# Substitutions in a minibinder for a Pseudomonas phage tail assembly protein

The target is a phage tail assembly protein from Pseudomonas.

Target sequence: MNTEAQTPKTNPNEFKLLEPIQAHGEPVLSVTLKRPTVRQCREIGQLPYRIEKDESVGLNLDVVVKYIIVCAGIPGSSVEQMDVTDLNTIGWALAGFFMASPKKQAEEAKAAMEAEASAG

Starting minibinder: SKPYTEEDVEILVKAQTAFQGMLFFPRNPQLRAEFERIYGRLDPRQKRVFKRLAKITEKRVEEILSQ

The predicted pose of the binder on its target:
Amino acid sequence: MNTEAQTPKTNPNEFKLLEPIQAHGEPVLSVTLKRPTVRQCREIGQLPYRIEKDESVGLNLDVVVKYIIVCAGIPGSSVEQMDVTDLNTIGWALAGFFMASPKKQAEEAKAAMEAEASAG
Amino acid sequence: SKPYTEEDVEILVKAQTAFQGMLFFPRNPQLRAEFERIYGRLDPRQKRVFKRLAKITEKRVEEILSQ
């Protein structure tokens, strides 16, 4: 009955921008990410994240821009207009197409450790 | 047998992430080298656990690539 009025956001792949950007001569207030195809991923040839020297995971913003172009369907010149905080938010959403969330990965590791310990 | 710790979780997740990258881009030698470096730091207990994680990761990557 009240699904549209009570939920703040119904599309997890839609991102409202802090400032409008210009794409194809029109102002764009939000972008929606589509999962990239295998061909698109291979053409880019890189993941939108990298493993740092201390083995933490960080975004590769140069690659994030490439993924936004294909996944949101807007020109590179439009992506370059985005606020850096929007790039960061969207970049982690893009990483989510390739890896489980950090919480889910930790849960999987703990479950695997428990399974291995019980197998003796 | 030694109990597993949060440090075990941390390195196993890093290995899983690197393994996933290598599976997505098998022709990228830098991603393979990065995985091999992290995998080489795992002790035998951690490697046994990683075999279980590798199966989960392979299924996840295959599922993504089939879409």

All structures and binding effects here are computed and would need confirming by experiment.

## Ile11Thr and Arg41Ala

What do Ile11Thr and Arg41Ala do to predicted binding? Very little. The binder gives up Ile11's faint contact and Arg41's salt bridge, both with target Glu55. Its Lys14 and Arg37 also pair with that glutamate, perhaps making Arg41 dispensable. The starting sequence remains the working design.

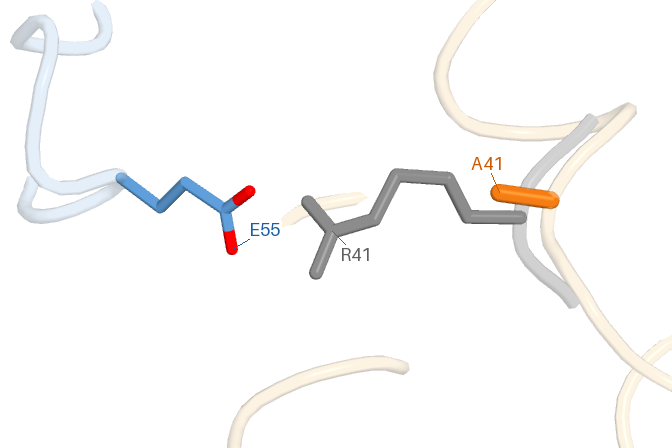
Arg41Ala beside target Glu55, with the old side chain gray, the new one orange and the target's residues blue. These views use one predicted model apiece and draw its polar contacts as dashes; the text follows the consensus of the predictions, so the two can differ.

## Glu34Met

Is Glu34Met a help or a hindrance? Neither, by prediction. In the binder's second helix, glutamate only grazes target Ile51, while methionine packs against it. The hydrophobic match brings no evident gain and is not kept.

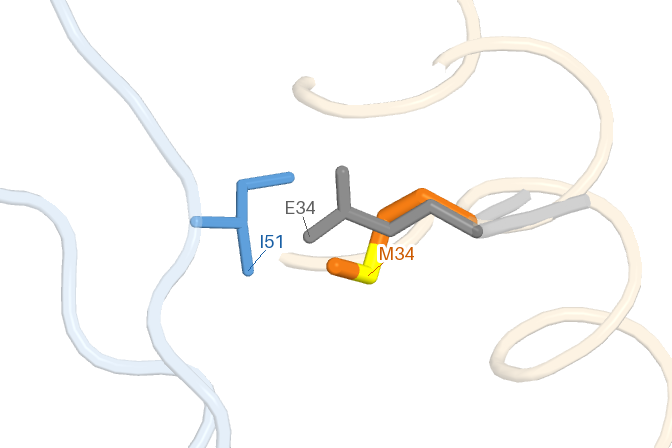
Glu34Met beside target Ile51.

## Thr5Trp and Gln16Tyr

Do Thr5Trp and Gln16Tyr strengthen or weaken the modelled complex? They weaken it greatly, leaving no reliable binding arrangement. Binder Thr5 has no stable contact, whereas Gln16, in the first helix, hydrogen-bonds to target Gln105 and Glu108. A bulky ring may not fit there, though either substitution could be responsible.

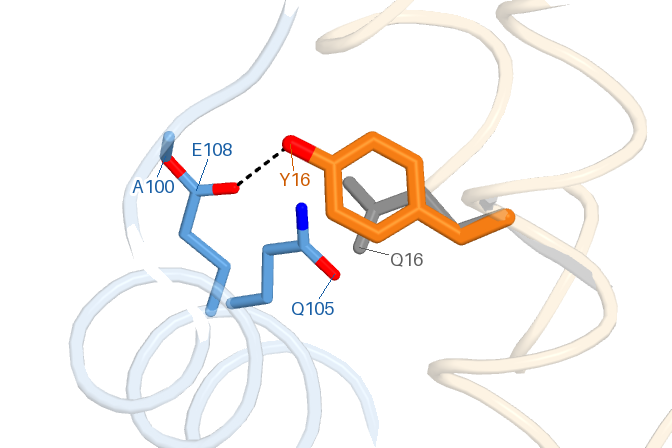
Gln16Tyr with target Ala100, Gln105 and Glu108.

## Arg52Met

Would Arg52Met be a choice to regret? Not really; predicted binding holds level. In the binder's third helix, arginine lies against target Ala112 and Ala115 and forms a salt bridge with Glu116. Methionine keeps only Ala112, but new contacts between binder Arg45 and target Met113 may compensate. The working design keeps Arg52.

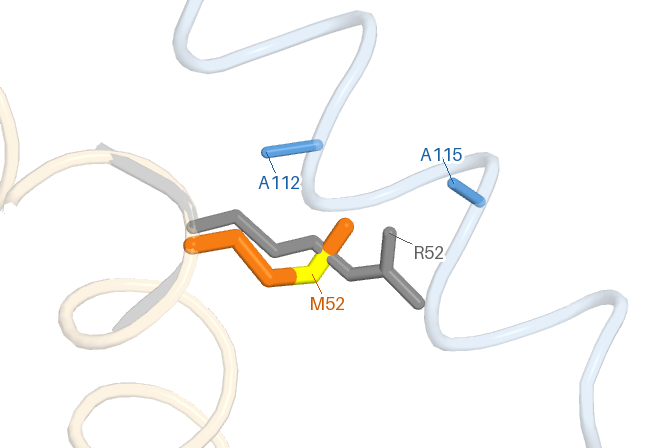
Arg52Met with target Ala112 and Ala115, the old binder laid onto the new pose.

## Arg37Lys and Leu53Ala

What effect should we expect from Arg37Lys and Leu53Ala? Much weaker predicted binding, with no dependable placement of the binder. Lysine preserves the charge that Arg37 offers target Glu55, but alanine removes most of the side chain lying against target Glu108, Ala109 and Ala112. Lost packing is the likelier cause, though it is not tested separately.

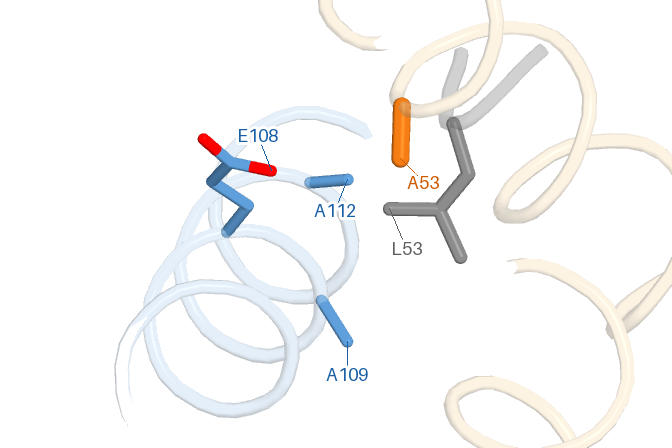
Leu53Ala with target Glu108, Ala109 and Ala112.

## Arg60Val

What does Arg60Val do to predicted binding? It impairs it. From the binder's third helix, arginine forms a salt bridge with target Glu108 while sitting near the like-charged Lys104. Short, neutral valine makes no lasting contact, suggesting that the attraction outweighs the repulsion.

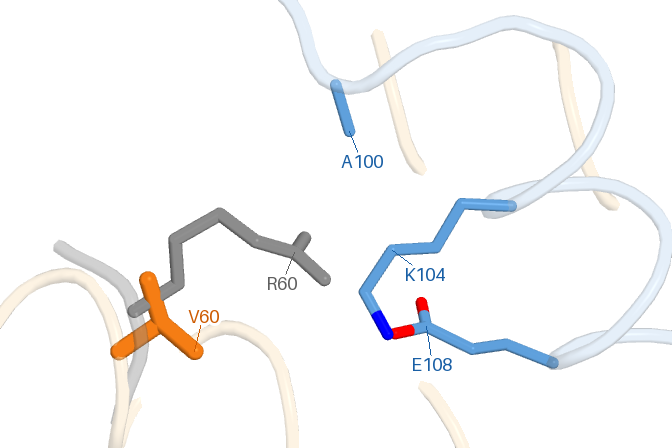
Arg60Val with target Ala100, Lys104 and Glu108.

## Leu31Tyr

Does Leu31Tyr help or hinder? It is predicted to help greatly. Leucine, in the binder's second helix, has no steady partner. Tyrosine packs against target loop residues Gln46 and Leu47 and hydrogen-bonds to the Leu47 backbone, while binder Asn28 gains a bond to the backbone of target Gly45. A long ring with a polar tip seems well suited to this exposed backbone. This becomes the working design.

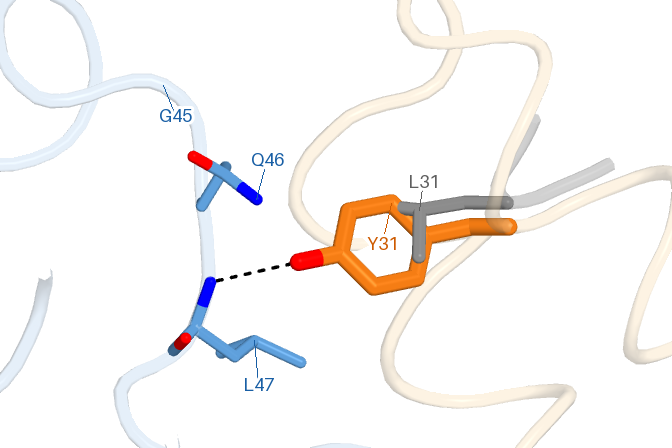
Leu31Tyr with target Gly45, Gln46 and Leu47.

## Pro29Glu

Is the modelled complex stronger or weaker with Pro29Glu? Neither. At this position early in the binder's second helix, neither residue engages the target. Binder Pro3 loses contact with target Glu114 and Ala117 at no apparent cost. Pro29 stays.

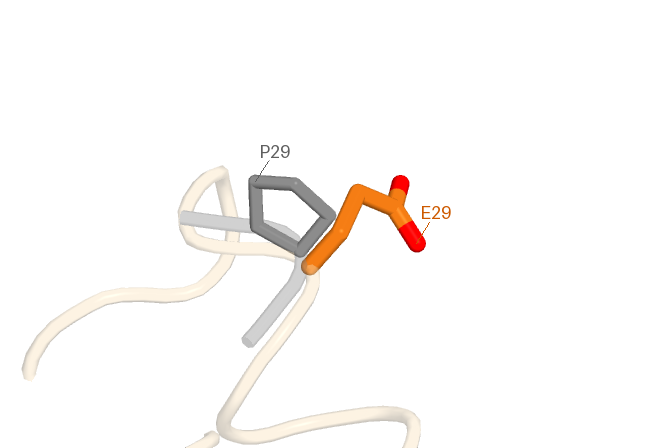
Pro29Glu, with no target residue close enough to draw.

## Ile11Thr, Ala18Leu and Tyr31His

Would we regret ordering Ile11Thr, Ala18Leu and Tyr31His? Probably; predicted binding falls sharply. Binder Thr11 again loses touch with target Glu55, and Leu18 packs on target Ile51, which alanine only brushes. His31 still meets target Leu47 but loses the backbone hydrogen bond and the Gln46 contact. Given tyrosine's earlier benefit, the shorter histidine is the main suspect, although Leu18 may contribute.

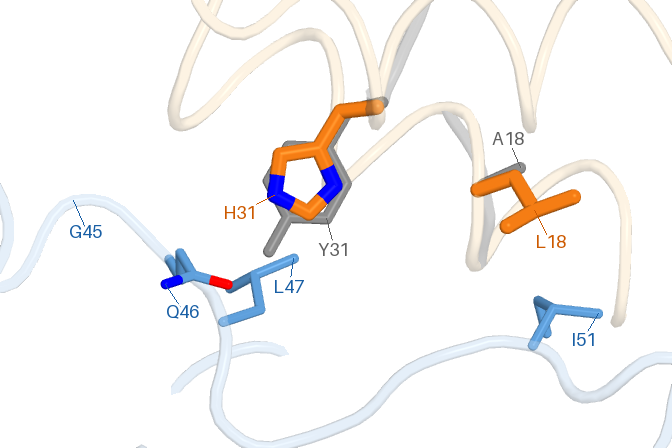
Tyr31His and Ala18Leu with target Gly45, Gln46, Leu47 and Ile51.

## Gly21Ala and Phe25Met

What is the expected effect of Gly21Ala and Phe25Met? Enhanced binding, according to the prediction. Binder position 21 still just reaches target Leu47, and Met25, in a loop, covers the same target residues as phenylalanine: Cys41, Gly45, Gln46 and Leu47. Elsewhere, binder Gln16 gains a hydrogen bond to target Gln105, while Tyr31 loses its packing on target Leu47.

These contacts hardly explain the gain. Alanine may steady the first helix, or flexible methionine may fit better. Both join the working design.

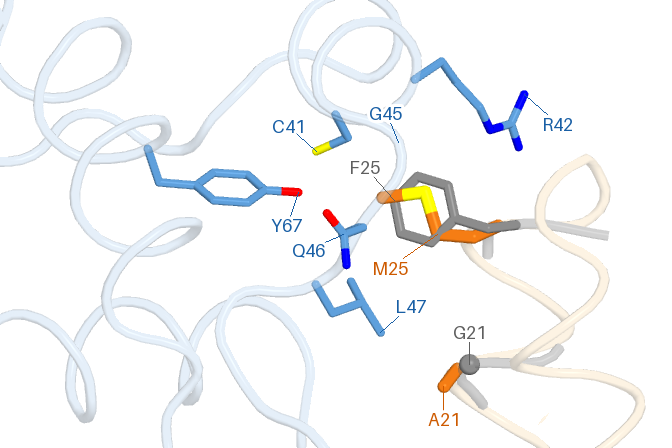
Phe25Met and Gly21Ala with target Cys41, Arg42, Gly45, Gln46, Leu47 and Tyr67.

## Thr17Leu

How does predicted binding respond to Thr17Leu? It barely moves. The binder's threonine touches target Ile51 and hydrogen-bonds to Gln105; leucine instead packs against target Met99 and Gln105. Hydrophobic contact apparently offsets lost hydrogen bonding, and Thr17 stays.

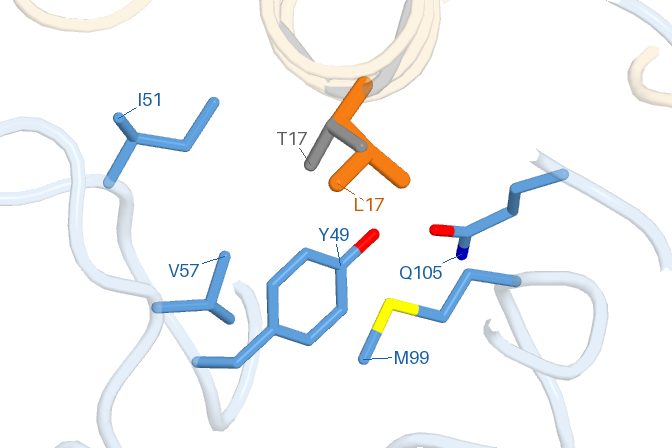
Thr17Leu with target Tyr49, Ile51, Val57, Met99 and Gln105.

## Tyr4Phe and Phe24Leu

Are Tyr4Phe and Phe24Leu a help or a hindrance? Neither, in the prediction. In the binder's opening loop, Phe4 retains target Met113 but loses Lys110 and Glu114, while binder Glu6 gains a salt bridge with that lysine. Leu24 meets target Leu47 and Phe98 just as phenylalanine does. The pair is set aside.

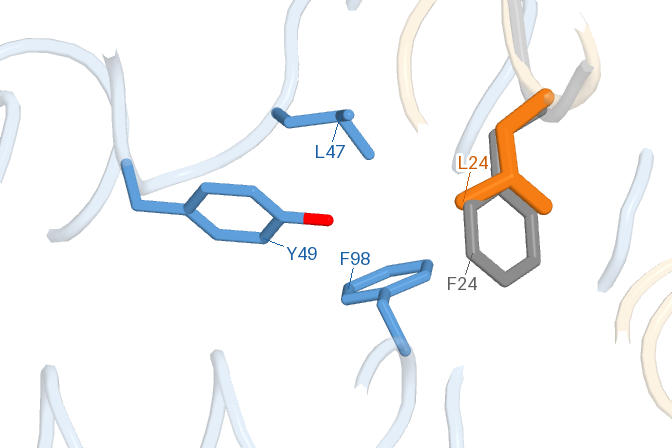
Phe24Leu, made alongside Tyr4Phe, with target Leu47, Tyr49 and Phe98.

## Phe24Leu

Does Phe24Leu alone strengthen or weaken the modelled complex? It does neither. Leucine preserves the packing on target Leu47 and Phe98, and binder Ile64 gains contact with that Phe98. The patch seems content with a hydrophobic partner, aromatic or not. The working design is unchanged.

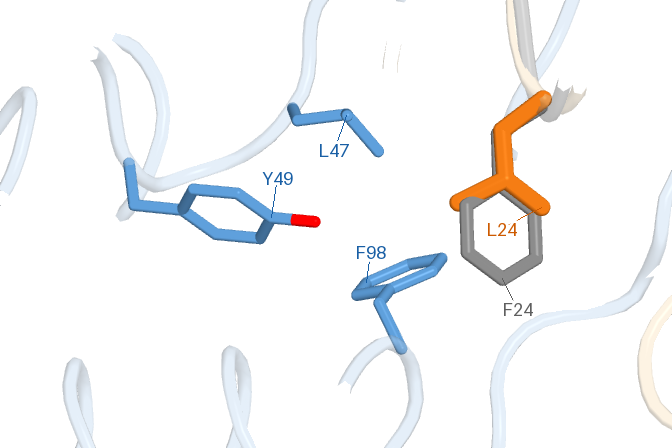
Phe24Leu with target Leu47, Tyr49 and Phe98.

## Leu12Lys, Met25Arg and Arg37Tyr

Would Leu12Lys, Met25Arg and Arg37Tyr be cause for regret? Probably; predicted binding is far poorer, and no trustworthy complex emerges. Charges replace the binder's hydrophobic contacts with target Met113 (position 12) and the Cys41 to Leu47 region (position 25), while Tyr37 cannot form a salt bridge with target Glu55. Burying charge is costly, but any of these could explain the loss.

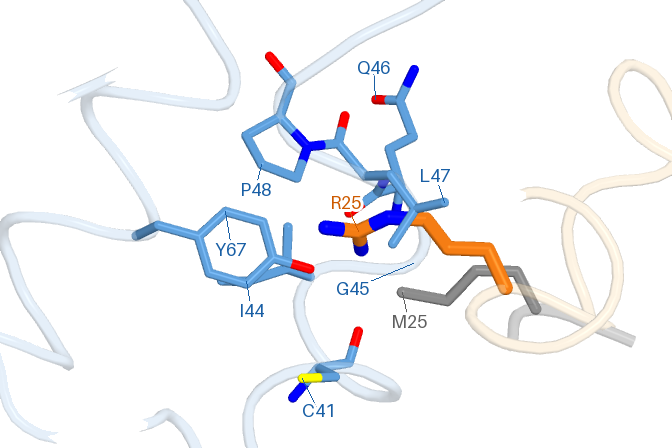
Met25Arg with target Cys41, Ile44, Gly45, Gln46, Leu47, Pro48 and Tyr67, the variant laid onto the earlier design's pose.

## Tyr4Phe, Gln20Asn and Phe24Leu

What should we expect from Tyr4Phe, Gln20Asn and Phe24Leu together? Stronger predicted binding. Binder Phe4 and Leu24 make the same contacts as in their earlier, neutral pairing, so Gln20Asn makes the difference in this setting.

Asparagine keeps the hydrogen bond to the backbone of target Phe98 but gives up glutamine's contacts with Tyr49 and Met99. Binder Tyr31 also regains its packing on target Leu47. Perhaps the shorter amide lets the first helix settle better. All three enter the working design.

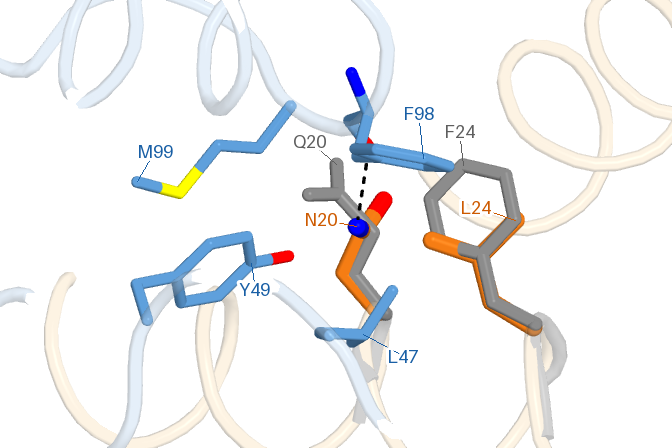
Phe24Leu and Gln20Asn with target Leu47, Tyr49, Phe98 and Met99.

## Asn20Leu, Leu65Met and Gln67Phe

What do Asn20Leu, Leu65Met and Gln67Phe do to predicted binding? They impair it. Binder Leu20 trades the backbone bond to target Phe98 for packing on Met99. Near the binder's end, Met65 makes fuller contact with target Val38, and Phe67 rests on target Arg35 instead of hydrogen-bonding to it. The added packing may not repay the lost polar bonds.

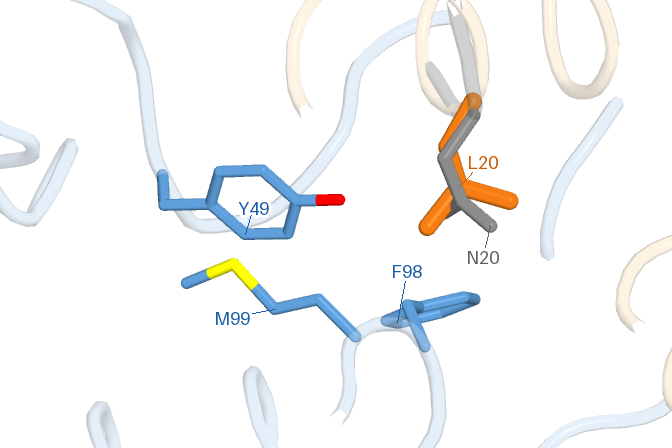
Asn20Leu with target Tyr49, Phe98 and Met99.

## Arg27Gln and Arg60Asp

Do Arg27Gln and Arg60Asp help or hinder? They are predicted to hinder severely. Binder loop position 27 has no steady contact either way. Asp60 loses arginine's packing on target Ala100 and its salt bridge with Glu108, and binder Asn20 loses its backbone bond to target Phe98. As with valine, losing Arg60 plausibly matters, and a negative charge may also repel Glu108.

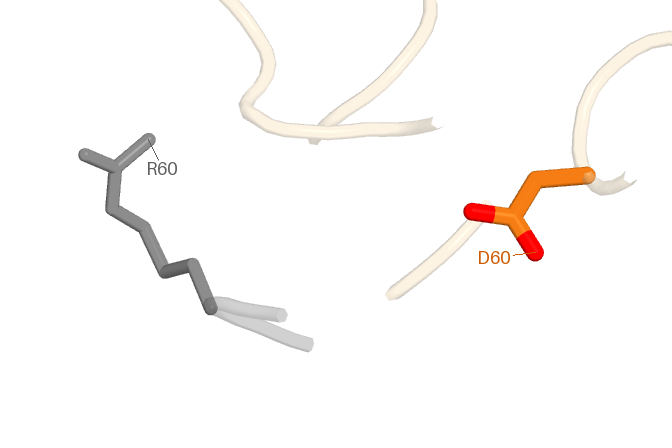
Arg60Asp, the old binder laid onto the new pose, with no target residue close enough to draw.

## Arg52Gln and Leu53Trp

Do Arg52Gln and Leu53Trp strengthen or weaken the modelled complex? They weaken it considerably. Binder Gln52 loses the salt bridge with target Glu116 and only skims Ala112. Trp53 keeps target Ala109 but exchanges Glu108 and Ala112 for Gln105. Since methionine is tolerated at 52, suspicion falls on the bulky tryptophan, which may displace the target helix.

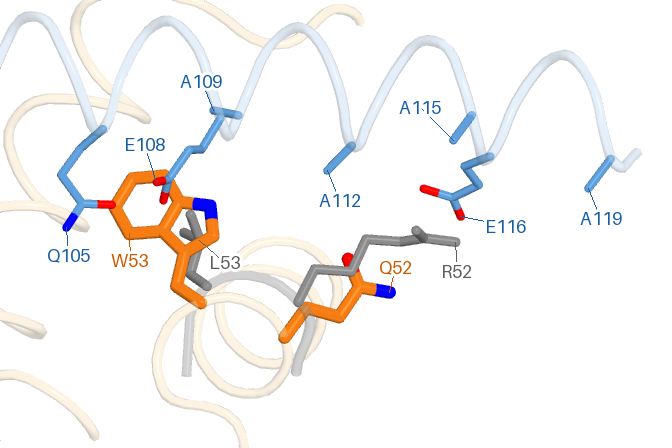
Leu53Trp and Arg52Gln with target Gln105, Glu108, Ala109, Ala112, Ala115, Glu116 and Ala119.

## Gln16Met

Would we regret Gln16Met? Not really; predicted binding is about the same. The binder's hydrogen bond to target Glu108 gives way to packing against Gln105 and Glu108. Together with the tyrosine trial, this suggests that a slender shape matters more here than polarity. Gln16 stays.

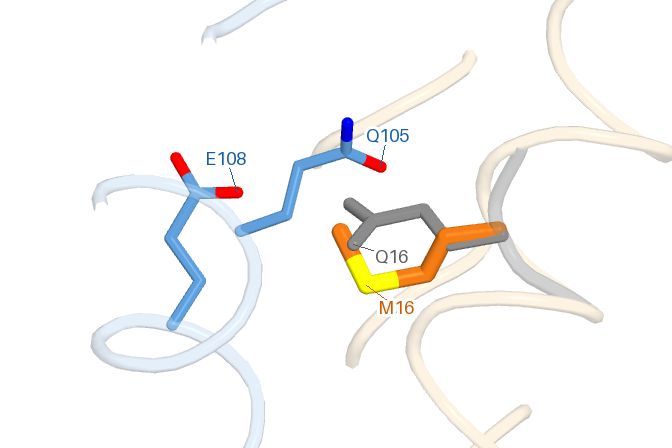
Gln16Met with target Gln105 and Glu108.

## What the target wants from a binder

The best design carries Tyr4Phe, Gln20Asn, Gly21Ala, Phe24Leu, Phe25Met and Leu31Tyr. It is predicted to bind far better than the start, with a confidently modelled interface.

Final sequence: SKPFTEEDVEILVKAQTAFNAMLLMPRNPQYRAEFERIYGRLDPRQKRVFKRLAKITEKRVEEILSQ

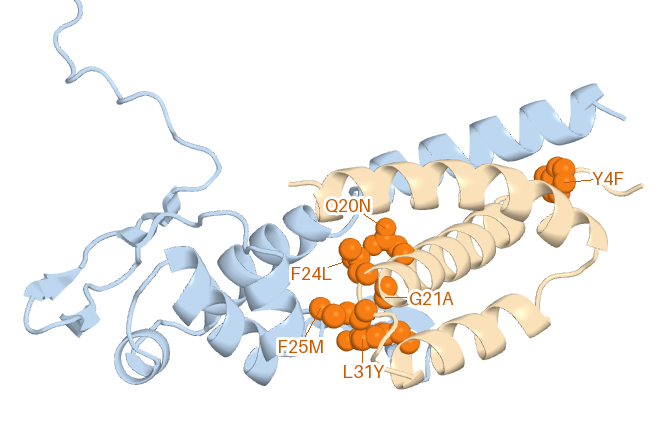
The final complex, with the target pale blue, the binder pale orange and side chains that differ from the start as orange spheres.

Around the target's Gly45 to Leu47 loop, the predictions favor tyrosine at binder position 31, able to pack and hydrogen-bond to backbone, beside hydrophobic residues at 24 and 25. Met25 does well paired with Ala21. At binder position 20 they favor a short amide that reaches the backbone of target Phe98.

Along the target helix spanning Lys104 to Glu116, they favor keeping the binder's hydrophobic Val9, Leu12 and Val49, a medium-sized leucine at 53, a slender side chain at 16 and arginine at 60 facing Glu108. The binder's salt bridges from Arg41 and Arg52 each appear expendable.

The clearest thing to avoid is losing binder Arg60. Combined substitutions also warn, less certainly, against charge at binder positions 12 and 25, a ring at 16, histidine at 31, leucine at 20, replacing Arg37, and anything much smaller or larger than leucine at 53.